Recognition of a Bacillus glutaredoxin family protein by an antibody Fv

The target is a glutaredoxin family protein from Bacillus, or possibly one domain of it. All structures and binding outcomes described here are computed, not measured.

Target sequence: MLVVLYSDDNCFYCQKQKEWFDAQNVEFDERDISKEKNLKEVQQLGAIGVPFTVIYKEYETIKISGLNYKKLKKHLGLV

Starting Fv: VH: EVQLVQSGAEVKKPGSSVKVSCKASGYTFTDYYMHWVRQAPGQGLEWIGYIYAGLDVTKYAQKFQGRVTLTSDKSTSTAYMELSSLRSEDTAVYYCARVKFGNFYDIVWGQGTTVTVSS VL: DIQMTQSPSSLSASVGDRVTITCRASEHIYMALSWYQQKPGKVPKLLIYNANKLKEGVPSRFSGSGSGTDFTLTISSLQPEDVATYYCQHVNGLYITFGQGTRLEIK

Folding the sequences together gives this model.
């Protein structure tokens, strides 16, 4: 399972999302959208803003927009 | 100065299709999202979806999936919304709105296009 | 998708009254909520973003509060030009959704 967070350094909710992942001991790959490659990737995934989390599982991909902790807990197997 | 100019009012028969245009000027068309929103008479605002012309990415609200098609023409900086299998409940004012990625407080609206579906 | 429910559907108030309109999200949306004003025949106008941030040029009698699932738009002293329909809006990284609207009239 791979967890990718698309973020921006000047984004308040992106900082909140990273703090939440750290508090839950979730390892994640951070992709800063100030880099053109990452911005194009997240837009190609259909996002219109950040924070935007993608969870890559063996047979499914889960896209979670914003600070949706209920959905994150569900798909990360947290309580 | 940023402007979105929409095509004129349309009267359509049930079962037909309508295609509304939204011509953009004053900015780089491929750098922004074009959202579509409608409003039936006496009703609230309803999000239809968006197109991002820079990557030709579209997303549709669940209610409109299968009936709406969003397209754009980069050479004319024009976005299009086509709605098929029209019904009387599709009678509404249709708006385009320009939005930059992650910036929902700097929105530019088109003037609206009235679509009337009647027999 | 997250649904936004406004209350009341309509109300009448007198000039100078304090007016309160509420919006409830079906899921926790933190502060990702905006308020719009729409007058008849006009395009929607953004009043409040991020739950409580006043858009530049909007009169200070408008304010927003709340977080999570329950949000409030307040007009501290109703003016005649505030006759309009008000909408809450949620925007996340995938889609936009609106409340059904609240029609405000002067009695």
């Amino acid at each position: 399972m791979l967890v990718v967070l698309y973020s921006d350094d000047n984004c308040f909710y992106c900082q909140k999302q990273k703090e939440w992942f750290d508090a839950q001991n979730v390892e994640f790959d951070e992709r800063d959208i100030s880099k053109e490659k990452n911005l194009k990737e997240v837009q190609q995934l259909g996002a219109i803003g950040v924070p935007f989390t993608v969870i890559y599982k063996e047979y499914e991909t889960i896209k979670i927009s914003g600070l949706n902790y209920k959905k994150l807990k569900k798909h990360l197997g947290l309580v | 100065e940023v402007q979105l100019v929409q095509s004129g009012a349309e009267v359509k028969k049930p079962g037909s299709s309508v295609k509304v245009s939204c011509k953009a000027s004053g900015y780089t068309f491929t750098d922004y999202y074009m959202h579509w929103v409608r409003q039936a008479p006496g009703q609230g605002l309803e999000w239809i979806g968006y197109i991002y012309a820079g990557l030709d990415v579209t997303k549709y609200a669940q209610k409109f999936q299968g009936r709406v098609t969003l397209t754009s023409d980069k050479s004319t900086s024009t976005a299009y919304m086509e709605l098929s299998s029209l019904r009387s409940e599709d009678t509404a004012v249709y708006y385009c709105a320009r939005v930059k990625f992650g910036n929902f407080y700097d929105i530019v609206w088109g003037q609206g296009t009235t679509v009337t579906v009647s027999s | 998708d997250i649904q936004m429910t406004q209350s009341p559907s309509s109300l009448s108030a007198s000039v100078g009254d304090r007016v309160t309109i509420t919006c409830r999200a079906s899921e926790h949306i933190y502060m990702a909520l905006s308020w719009y004003q729409q007058k008849p025949g006009k395009v929607p106008k953004l009043l409040i973003y991020n739950a409580n941030k006043l858009k530049e040029g909007v009169p200070s009698r408008f304010s927003g509060s709340g977080s999570g699932t329950d949000f409030t738009l307040t007009i501290s002293s109703l003016q005649p030009e505030d006759v309009a329909t008000y909408y809450c809006q949620h925007v996340n990284g995938l889609y936009i959704t609106f409340g059904q609207g609240t029609r405000l009239e002067i009695k």

Numbering runs sequentially along each chain. The site centres on the target loop from Gly46 to Pro51, flanked by a helix carrying Leu39 to Leu45 and by strand residues Phe52, Lys63 and Ser65. Tyr13, Leu67 and Tyr69 lie along one edge.

In the starting complex, heavy Tyr33, His35, Tyr50 and Phe104 surround target Ile48, whose backbone is hydrogen-bonded to those of heavy Gly102 and light Gly93. Heavy Phe101 lies between the target's loop and helix. Each mutant is built from, and compared with, the best design so far, called the reference.

Mutant 1. Carrying heavy Tyr52Thr/Phe101Tyr, the complex is predicted to be far less stable than the reference. No reliable pose emerges. In the reference, heavy Tyr52 packs against and hydrogen-bonds to target Gln43, while Phe101 fills a largely nonpolar pocket lined by target Ile33, Leu39, Val42, Gln43 and Ala47 to Val50. Threonine may be too short, or the pocket may not accept a hydroxyl.

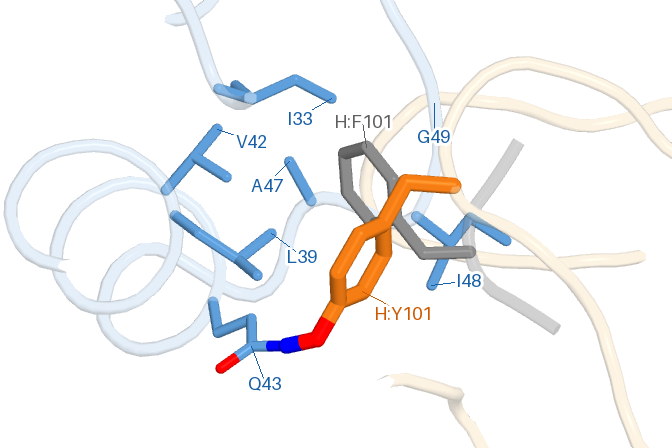
Heavy Phe101Tyr among target Ile33, Leu39, Val42 and Ile48, with the old side chain gray, the new one orange and target residues blue. Throughout, dashed lines are the polar contacts of just the one model drawn; the text follows the consensus of the predictions, so the two can differ.

Mutant 2. Versus the reference, heavy Phe104Pro/light Leu94Ile is expected to be much the weaker binder. Heavy Phe104 ordinarily rests on target Ile48, and light Leu94 on target Phe52 and Ser65, but the mutant cannot be placed with confidence. Proline removes an aromatic face and constrains the backbone, which makes it the likelier cause, although isoleucine's branching could contribute.

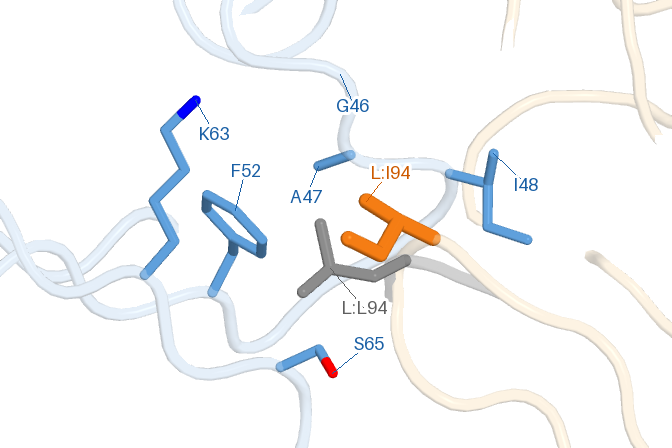
Light Leu94Ile near target Phe52, Lys63 and Ser65.

Mutant 3. Heavy Leu55Met/Val57Met leaves predicted binding essentially where it was. The flexible methionines spread along the target helix, position 55 adding Gln44 to Lys40 and Gln43, and position 57 adding Gln43 to Gln44. Light Met31 also gains target Tyr13. These gains may be offset as heavy Tyr50 loses its hydrogen bond to target Gly46 and light Asn92 leaves target Ser65. The reference stands.

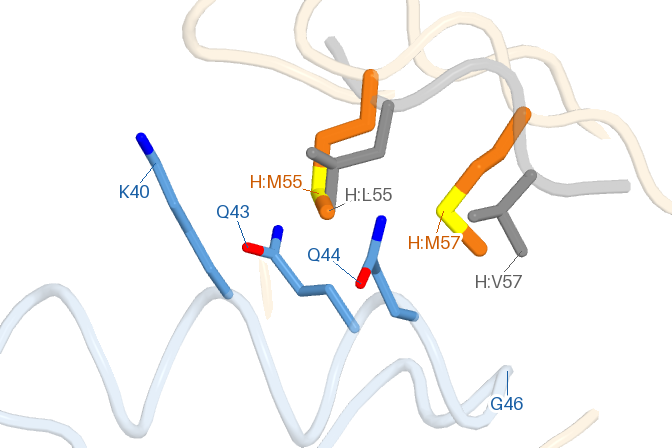
Heavy Leu55Met/Val57Met beside target Lys40, Gln43 and Gln44.

Mutant 4. With heavy Tyr33Ile/Leu55Ile/Lys59Arg applied, modelled binding is reduced. Heavy Ile33 still touches target Ile48 but cannot reproduce the tyrosine's hydrogen bond to the Ala47 backbone. Heavy Ile55 keeps target Gln43 and loses Lys40, and Arg59 finds no lasting partner where lysine grazed target Gly46. Heavy Tyr52 takes over the bond to Ala47 and packs on Ala47 and Ile48, perhaps softening the loss.

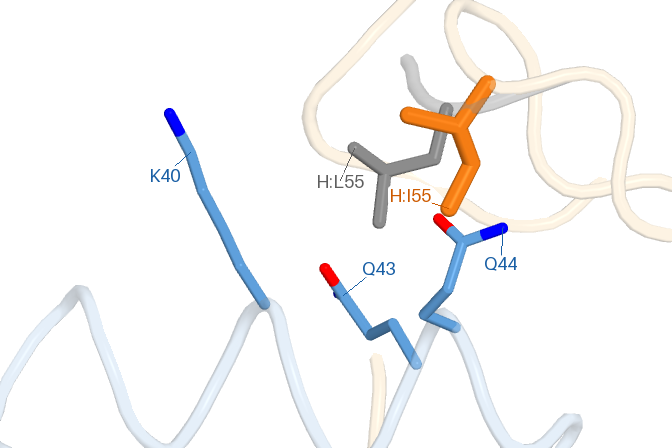
Heavy Leu55Ile beside target Lys40, Gln43 and Gln44.

Mutant 5. The predicted interaction between the target and heavy Tyr50Phe/Tyr52Phe benefits, and this mutant becomes the reference. The hydrogen bonds from heavy position 50 to the target Gly46 backbone and from position 52 to Gln43 disappear. The rings remain, Phe50 covering target Gly46 and Ile48, and Phe52 lying on Gln43. A hydroxyl must shed water to enter an interface, and one or both of these may not repay that cost.

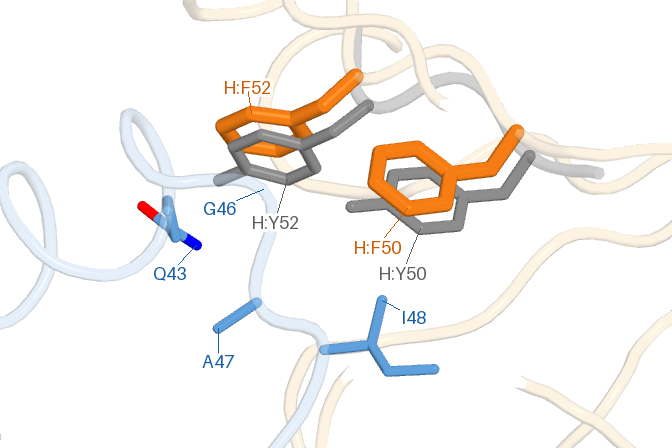
Heavy Tyr50Phe/Tyr52Phe with target Gln43, Gly46, Ala47 and Ile48.

Mutant 6. Carrying heavy Tyr33Phe, the modelled complex appears far less stable than the reference, and no dependable pose is found. The only change is removal of the hydroxyl that bonds to the target Ala47 backbone, since phenylalanine could in principle still pack on Ile48. This hydroxyl therefore seems to anchor the target loop. The same chemical change can evidently have opposite effects at nearby positions.

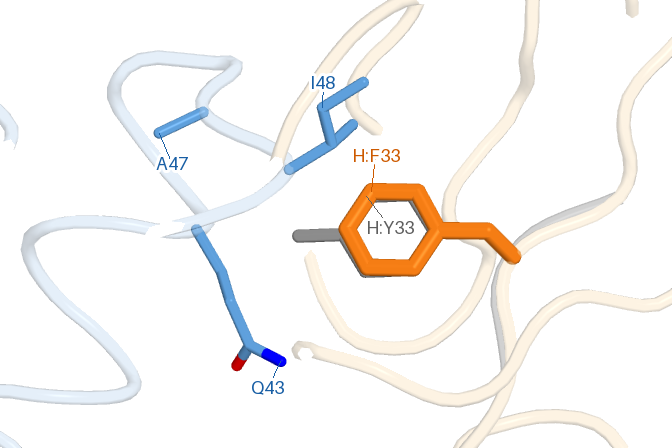
Heavy Tyr33Phe, laid onto the reference pose, with target Gln43, Ala47 and Ile48.

Mutant 7. Versus the reference, heavy Lys59Arg/Gly102Asn/light Leu94Glu is predicted to be the stronger binder, and all three replacements are carried forward. Heavy Asn102 keeps the backbone bond to target Ile48, adds packing on Gly49 and Val50, and bonds to the Val50 backbone. Light Glu94 stays against target Phe52 and hydrogen-bonds to Ser65, while light Asn92 and Gly93 lose contacts with that serine. Heavy Arg59 reaches the target Gly46 backbone, despite the like charge of nearby Lys63. The new polar contacts plausibly explain the gain, but their shares cannot be separated.

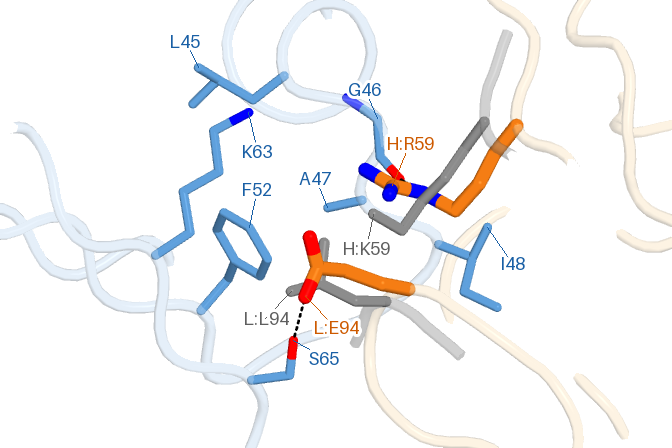
Light Leu94Glu and heavy Lys59Arg near target Gly46, Phe52, Lys63 and Ser65.

Mutant 8. Heavy Phe50Arg/Phe52Tyr/light Ile96Leu pushes predicted binding sharply downward, leaving no trustworthy pose. Arginine puts a charge where heavy Phe50 covered target Gly46 and Ile48, and is the most suspect change. The others look milder, since tyrosine occupied heavy position 52 at the start and light Ile96 only brushes target Ile48.

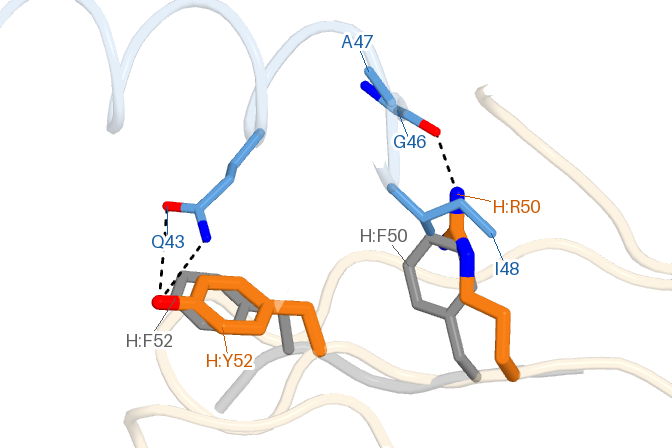
Heavy Phe50Arg/Phe52Tyr with target Gln43, Gly46, Ala47 and Ile48.

Mutant 9. With heavy Phe50Val applied, computed binding is reduced. Valine keeps target Ile48 but no longer reaches Gly46, and the Fv shifts. Heavy Val57 and Arg59 move onto target Gly46 and Ile48 respectively, and light Tyr30 meets target Lys16. Meanwhile heavy His35 leaves Ile48, and heavy Leu55 leaves Lys40 and Gln43. Position 50 apparently needs a ring's bulk as well as nonpolar character.

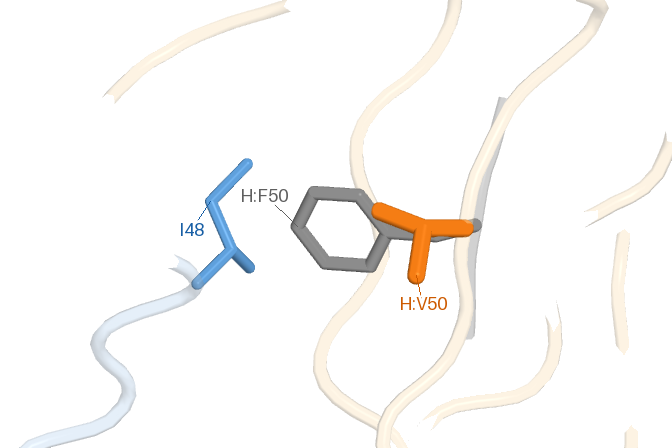
Heavy Phe50Val beside target Ile48, with the old binder laid onto the new pose.

Mutant 10. The predicted interaction with heavy Phe101Asp/Asn102Ile/light Tyr95Leu suffers severely, and no convincing complex forms. Aspartate would bring a charge into the nonpolar pocket occupied by heavy Phe101, while isoleucine lacks the amide with which heavy Asn102 can bond to the target Val50 backbone. Light Tyr95 hardly contacts target Ile48, so the heavy replacements are the more probable causes.

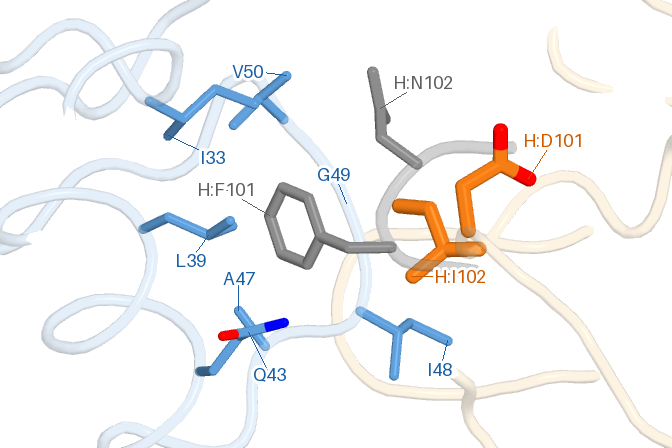
Heavy Phe101Asp/Asn102Ile, laid onto the reference pose, with target Ile33, Leu39, Ile48 and Val50.

Mutant 11. Carrying light Gly93Asn, the complex is computed to be more stable, and this mutant is the new reference. The backbone bond to target Ile48 survives. The added side chain packs against target Gly49, Val50 and Ser65 and hydrogen-bonds to the backbone of Val50 and Pro51. A short amide seems well suited to the main-chain groups that this loop leaves exposed, and here the gain belongs to a single replacement.

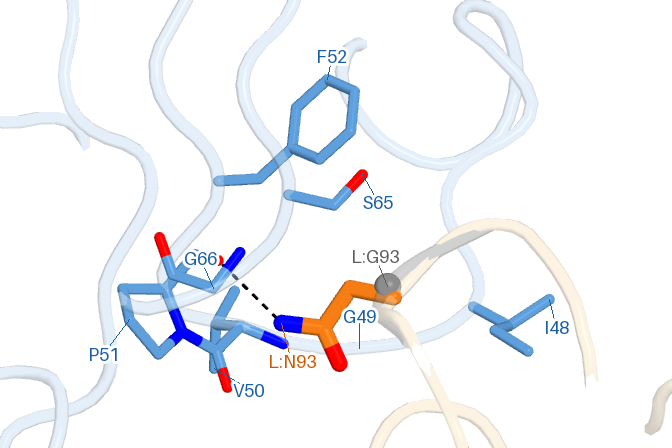
Light Gly93Asn with target Ile48 to Phe52 and Ser65.

Mutant 12. Versus the reference, heavy Tyr33Leu/Val57Thr is predicted to bind far more weakly. Heavy Leu33 has no bond to target Ala47 and scarcely reaches Ile48, and Thr57 gives up the valine's contact with target Gln44. Heavy His35 and Leu55 also lose packing, against which a new contact between light Tyr30 and target Phe12 seems little compensation. The result agrees with an anchoring role for heavy Tyr33.

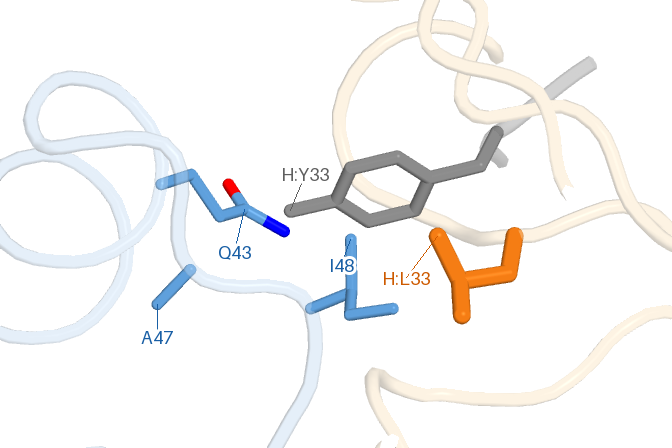
Heavy Tyr33Leu with target Gln43, Ala47 and Ile48.

Mutant 13. Heavy Phe52Tyr/light Asn93Ala moves predicted binding downward. The tyrosine restores a hydrogen bond to target Gln43. Light Ala93 keeps its backbone bond to target Ile48 and touches Gly49, Phe52 and Ser65, but loses the bonds to Val50 and Pro51. Heavy Asn102 also stops packing on Val50. Loss of the amide probably matters, although the restored hydroxyl may carry its own cost.

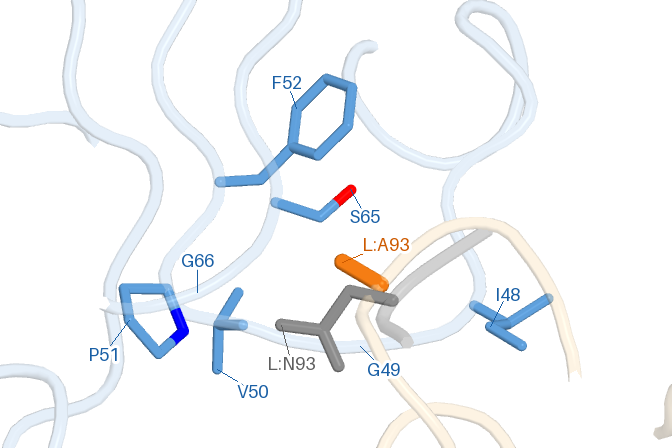
Light Asn93Ala with target Ile48 to Phe52 and Ser65.

Mutant 14. With heavy Phe101Tyr/Phe104Trp/light Asn93Arg applied, expected binding is greatly reduced, and the pose is left undetermined. Each replacement enlarges a residue that already lies against target Ile48 or its neighbours, so crowding is a reasonable explanation. Heavy Tyr101 fares badly here as in mutant 1, though in neither case is it tested alone.

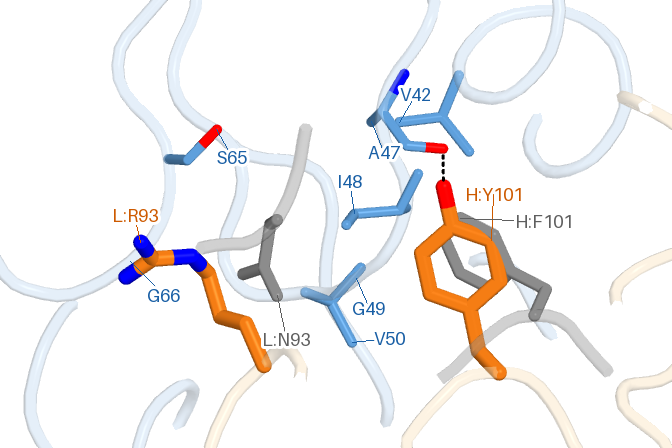
Heavy Phe101Tyr and light Asn93Arg near target Val42, Ala47 to Val50 and Ser65.

Mutant 15. The predicted interaction between the target and light Tyr30Phe is practically unaffected, and the reference is retained. Phenylalanine packs on target Tyr13, Leu67 and Tyr69 just as the tyrosine does. The hydroxyl has no hydrogen bond to the target to lose and appears dispensable.

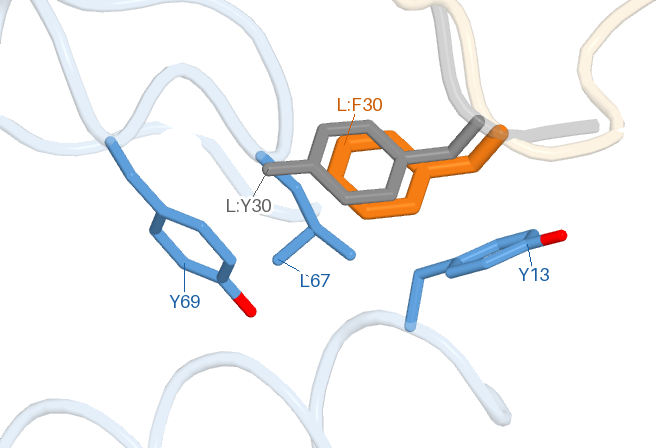
Light Tyr30Phe against target Tyr13, Leu67 and Tyr69.

Mutant 16. Carrying heavy Asn102Arg/light Tyr95Glu, the modelled complex is far less stable than the reference. Heavy Arg102 keeps target Ile48, Gly49 and Val50 as partners and extends to Cys11, forming a salt bridge with Asp8 and a bond to the Asn10 backbone. However, the bond to the Val50 backbone goes, heavy His35 leaves Ile48, and light Asn92 loses a bond to target Ser65. Light Glu95, like the tyrosine, only skims Ile48. The contacts do not fully explain so large a fall; the cost of desolvating either new charge may contribute.

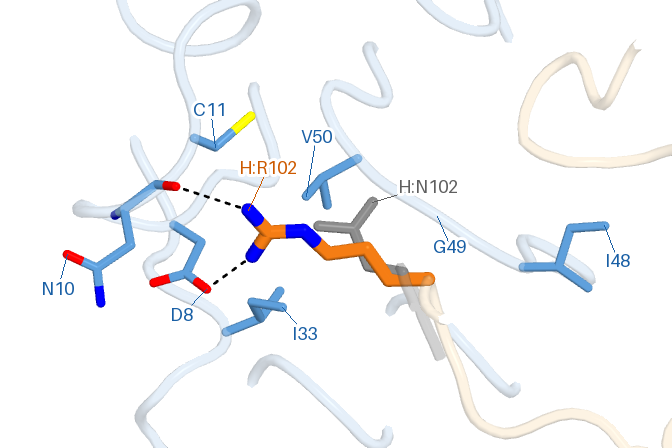
Heavy Asn102Arg with target Asp8, Asn10, Cys11 and Ile48 to Val50.

Mutant 17. Versus the reference, heavy Tyr33Ser/light Asn93Tyr/Glu94Val is expected to be a far weaker binder. Heavy Ser33 makes no stable contact. Light Tyr93 packs broadly and bonds to the target Gly49 backbone, but forfeits the bonds to Ile48, Val50 and Pro51. Light Val94 trades target Phe52 and Ser65 for Ile48. The Fv shifts, heavy His35 leaves Ile48, and heavy Asp31 forms a salt bridge with target Lys40, which apparently cannot make up for the lost anchors.

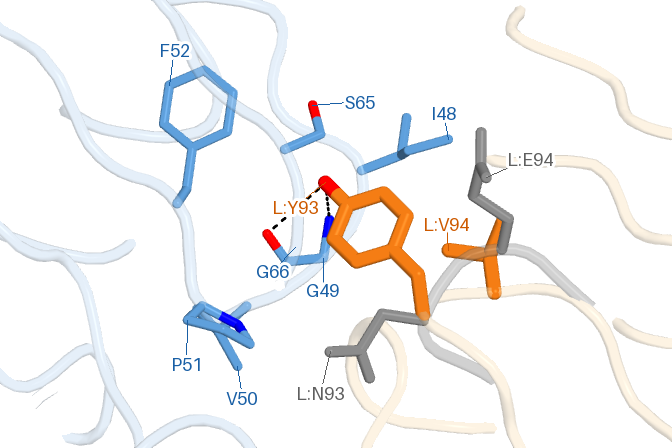
Light Asn93Tyr/Glu94Val near target Ile48 to Phe52 and Ser65, with the old binder laid onto the new pose.

Mutant 18. Light Tyr30Leu leaves computed binding about level and is not adopted. Leucine keeps target Tyr13 and Leu67 but falls short of Tyr69, and heavy Asn102 loses its packing on target Val50. This edge of the site seems content with a nonpolar side chain, aromatic or not.

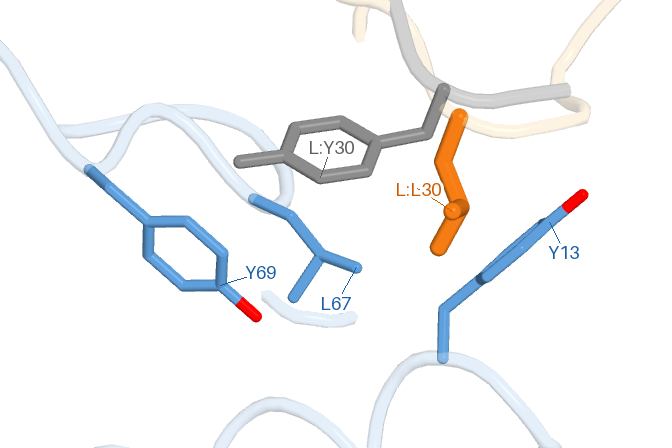
Light Tyr30Leu against target Tyr13, Leu67 and Tyr69.

The best design overall is mutant 11, which combines heavy Tyr50Phe/Tyr52Phe/Lys59Arg/Gly102Asn with light Gly93Asn/Leu94Glu. Its interface is modelled with confidence, and it is predicted to bind far better than the starting Fv.

Final Fv: VH: EVQLVQSGAEVKKPGSSVKVSCKASGYTFTDYYMHWVRQAPGQGLEWIGFIFAGLDVTRYAQKFQGRVTLTSDKSTSTAYMELSSLRSEDTAVYYCARVKFNNFYDIVWGQGTTVTVSS VL: DIQMTQSPSSLSASVGDRVTITCRASEHIYMALSWYQQKPGKVPKLLIYNANKLKEGVPSRFSGSGSGTDFTLTISSLQPEDVATYYCQHVNNEYITFGQGTRLEIK

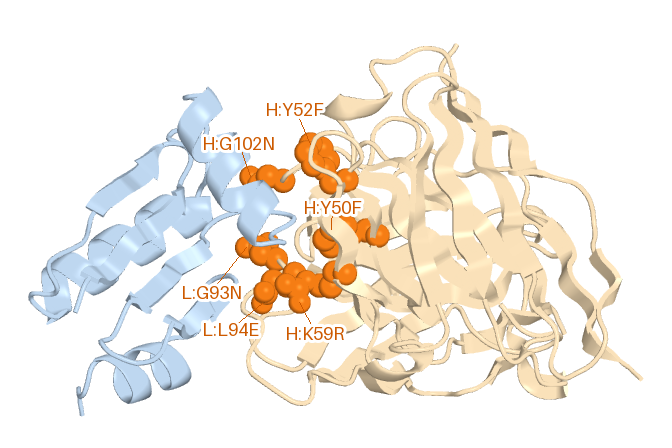
The final complex, with the target pale blue, the binder pale orange and side chains that differ from the start shown as orange spheres.

The predictions favor a binder that encloses the side chain of target Ile48 and hydrogen-bonds to the surrounding backbone. Heavy His35, Phe50 and Phe104 supply packing, heavy Tyr33 bonds to target Ala47, and asparagines at heavy 102 and light 93 engage the main chain at Ile48 and Val50, the latter also reaching Pro51. The best-supported choices, each tested alone, are tyrosine at heavy 33, a ring at heavy 50 and asparagine at light 93.

Around this core, the models favor phenylalanine at heavy 101 for the nonpolar pocket and at heavy 52 against target Gln43. Light Glu94 suits target Ser65, though it is never tested alone, and the value of heavy Arg59 is uncertain because its bond to target Gly46 is absent from the final model. Heavy 55 and 57 tolerate methionine, and light 30 accepts tyrosine, phenylalanine or leucine.

The predictions argue against removing the heavy Tyr33 hydroxyl or shrinking heavy 50. Less directly, they disfavor charged or polar groups at heavy 50 and 101, and bulky substitutes for the two asparagines. New salt bridges at the margin do not rescue predicted binding in mutants that loosen their hold on the Ile48 loop.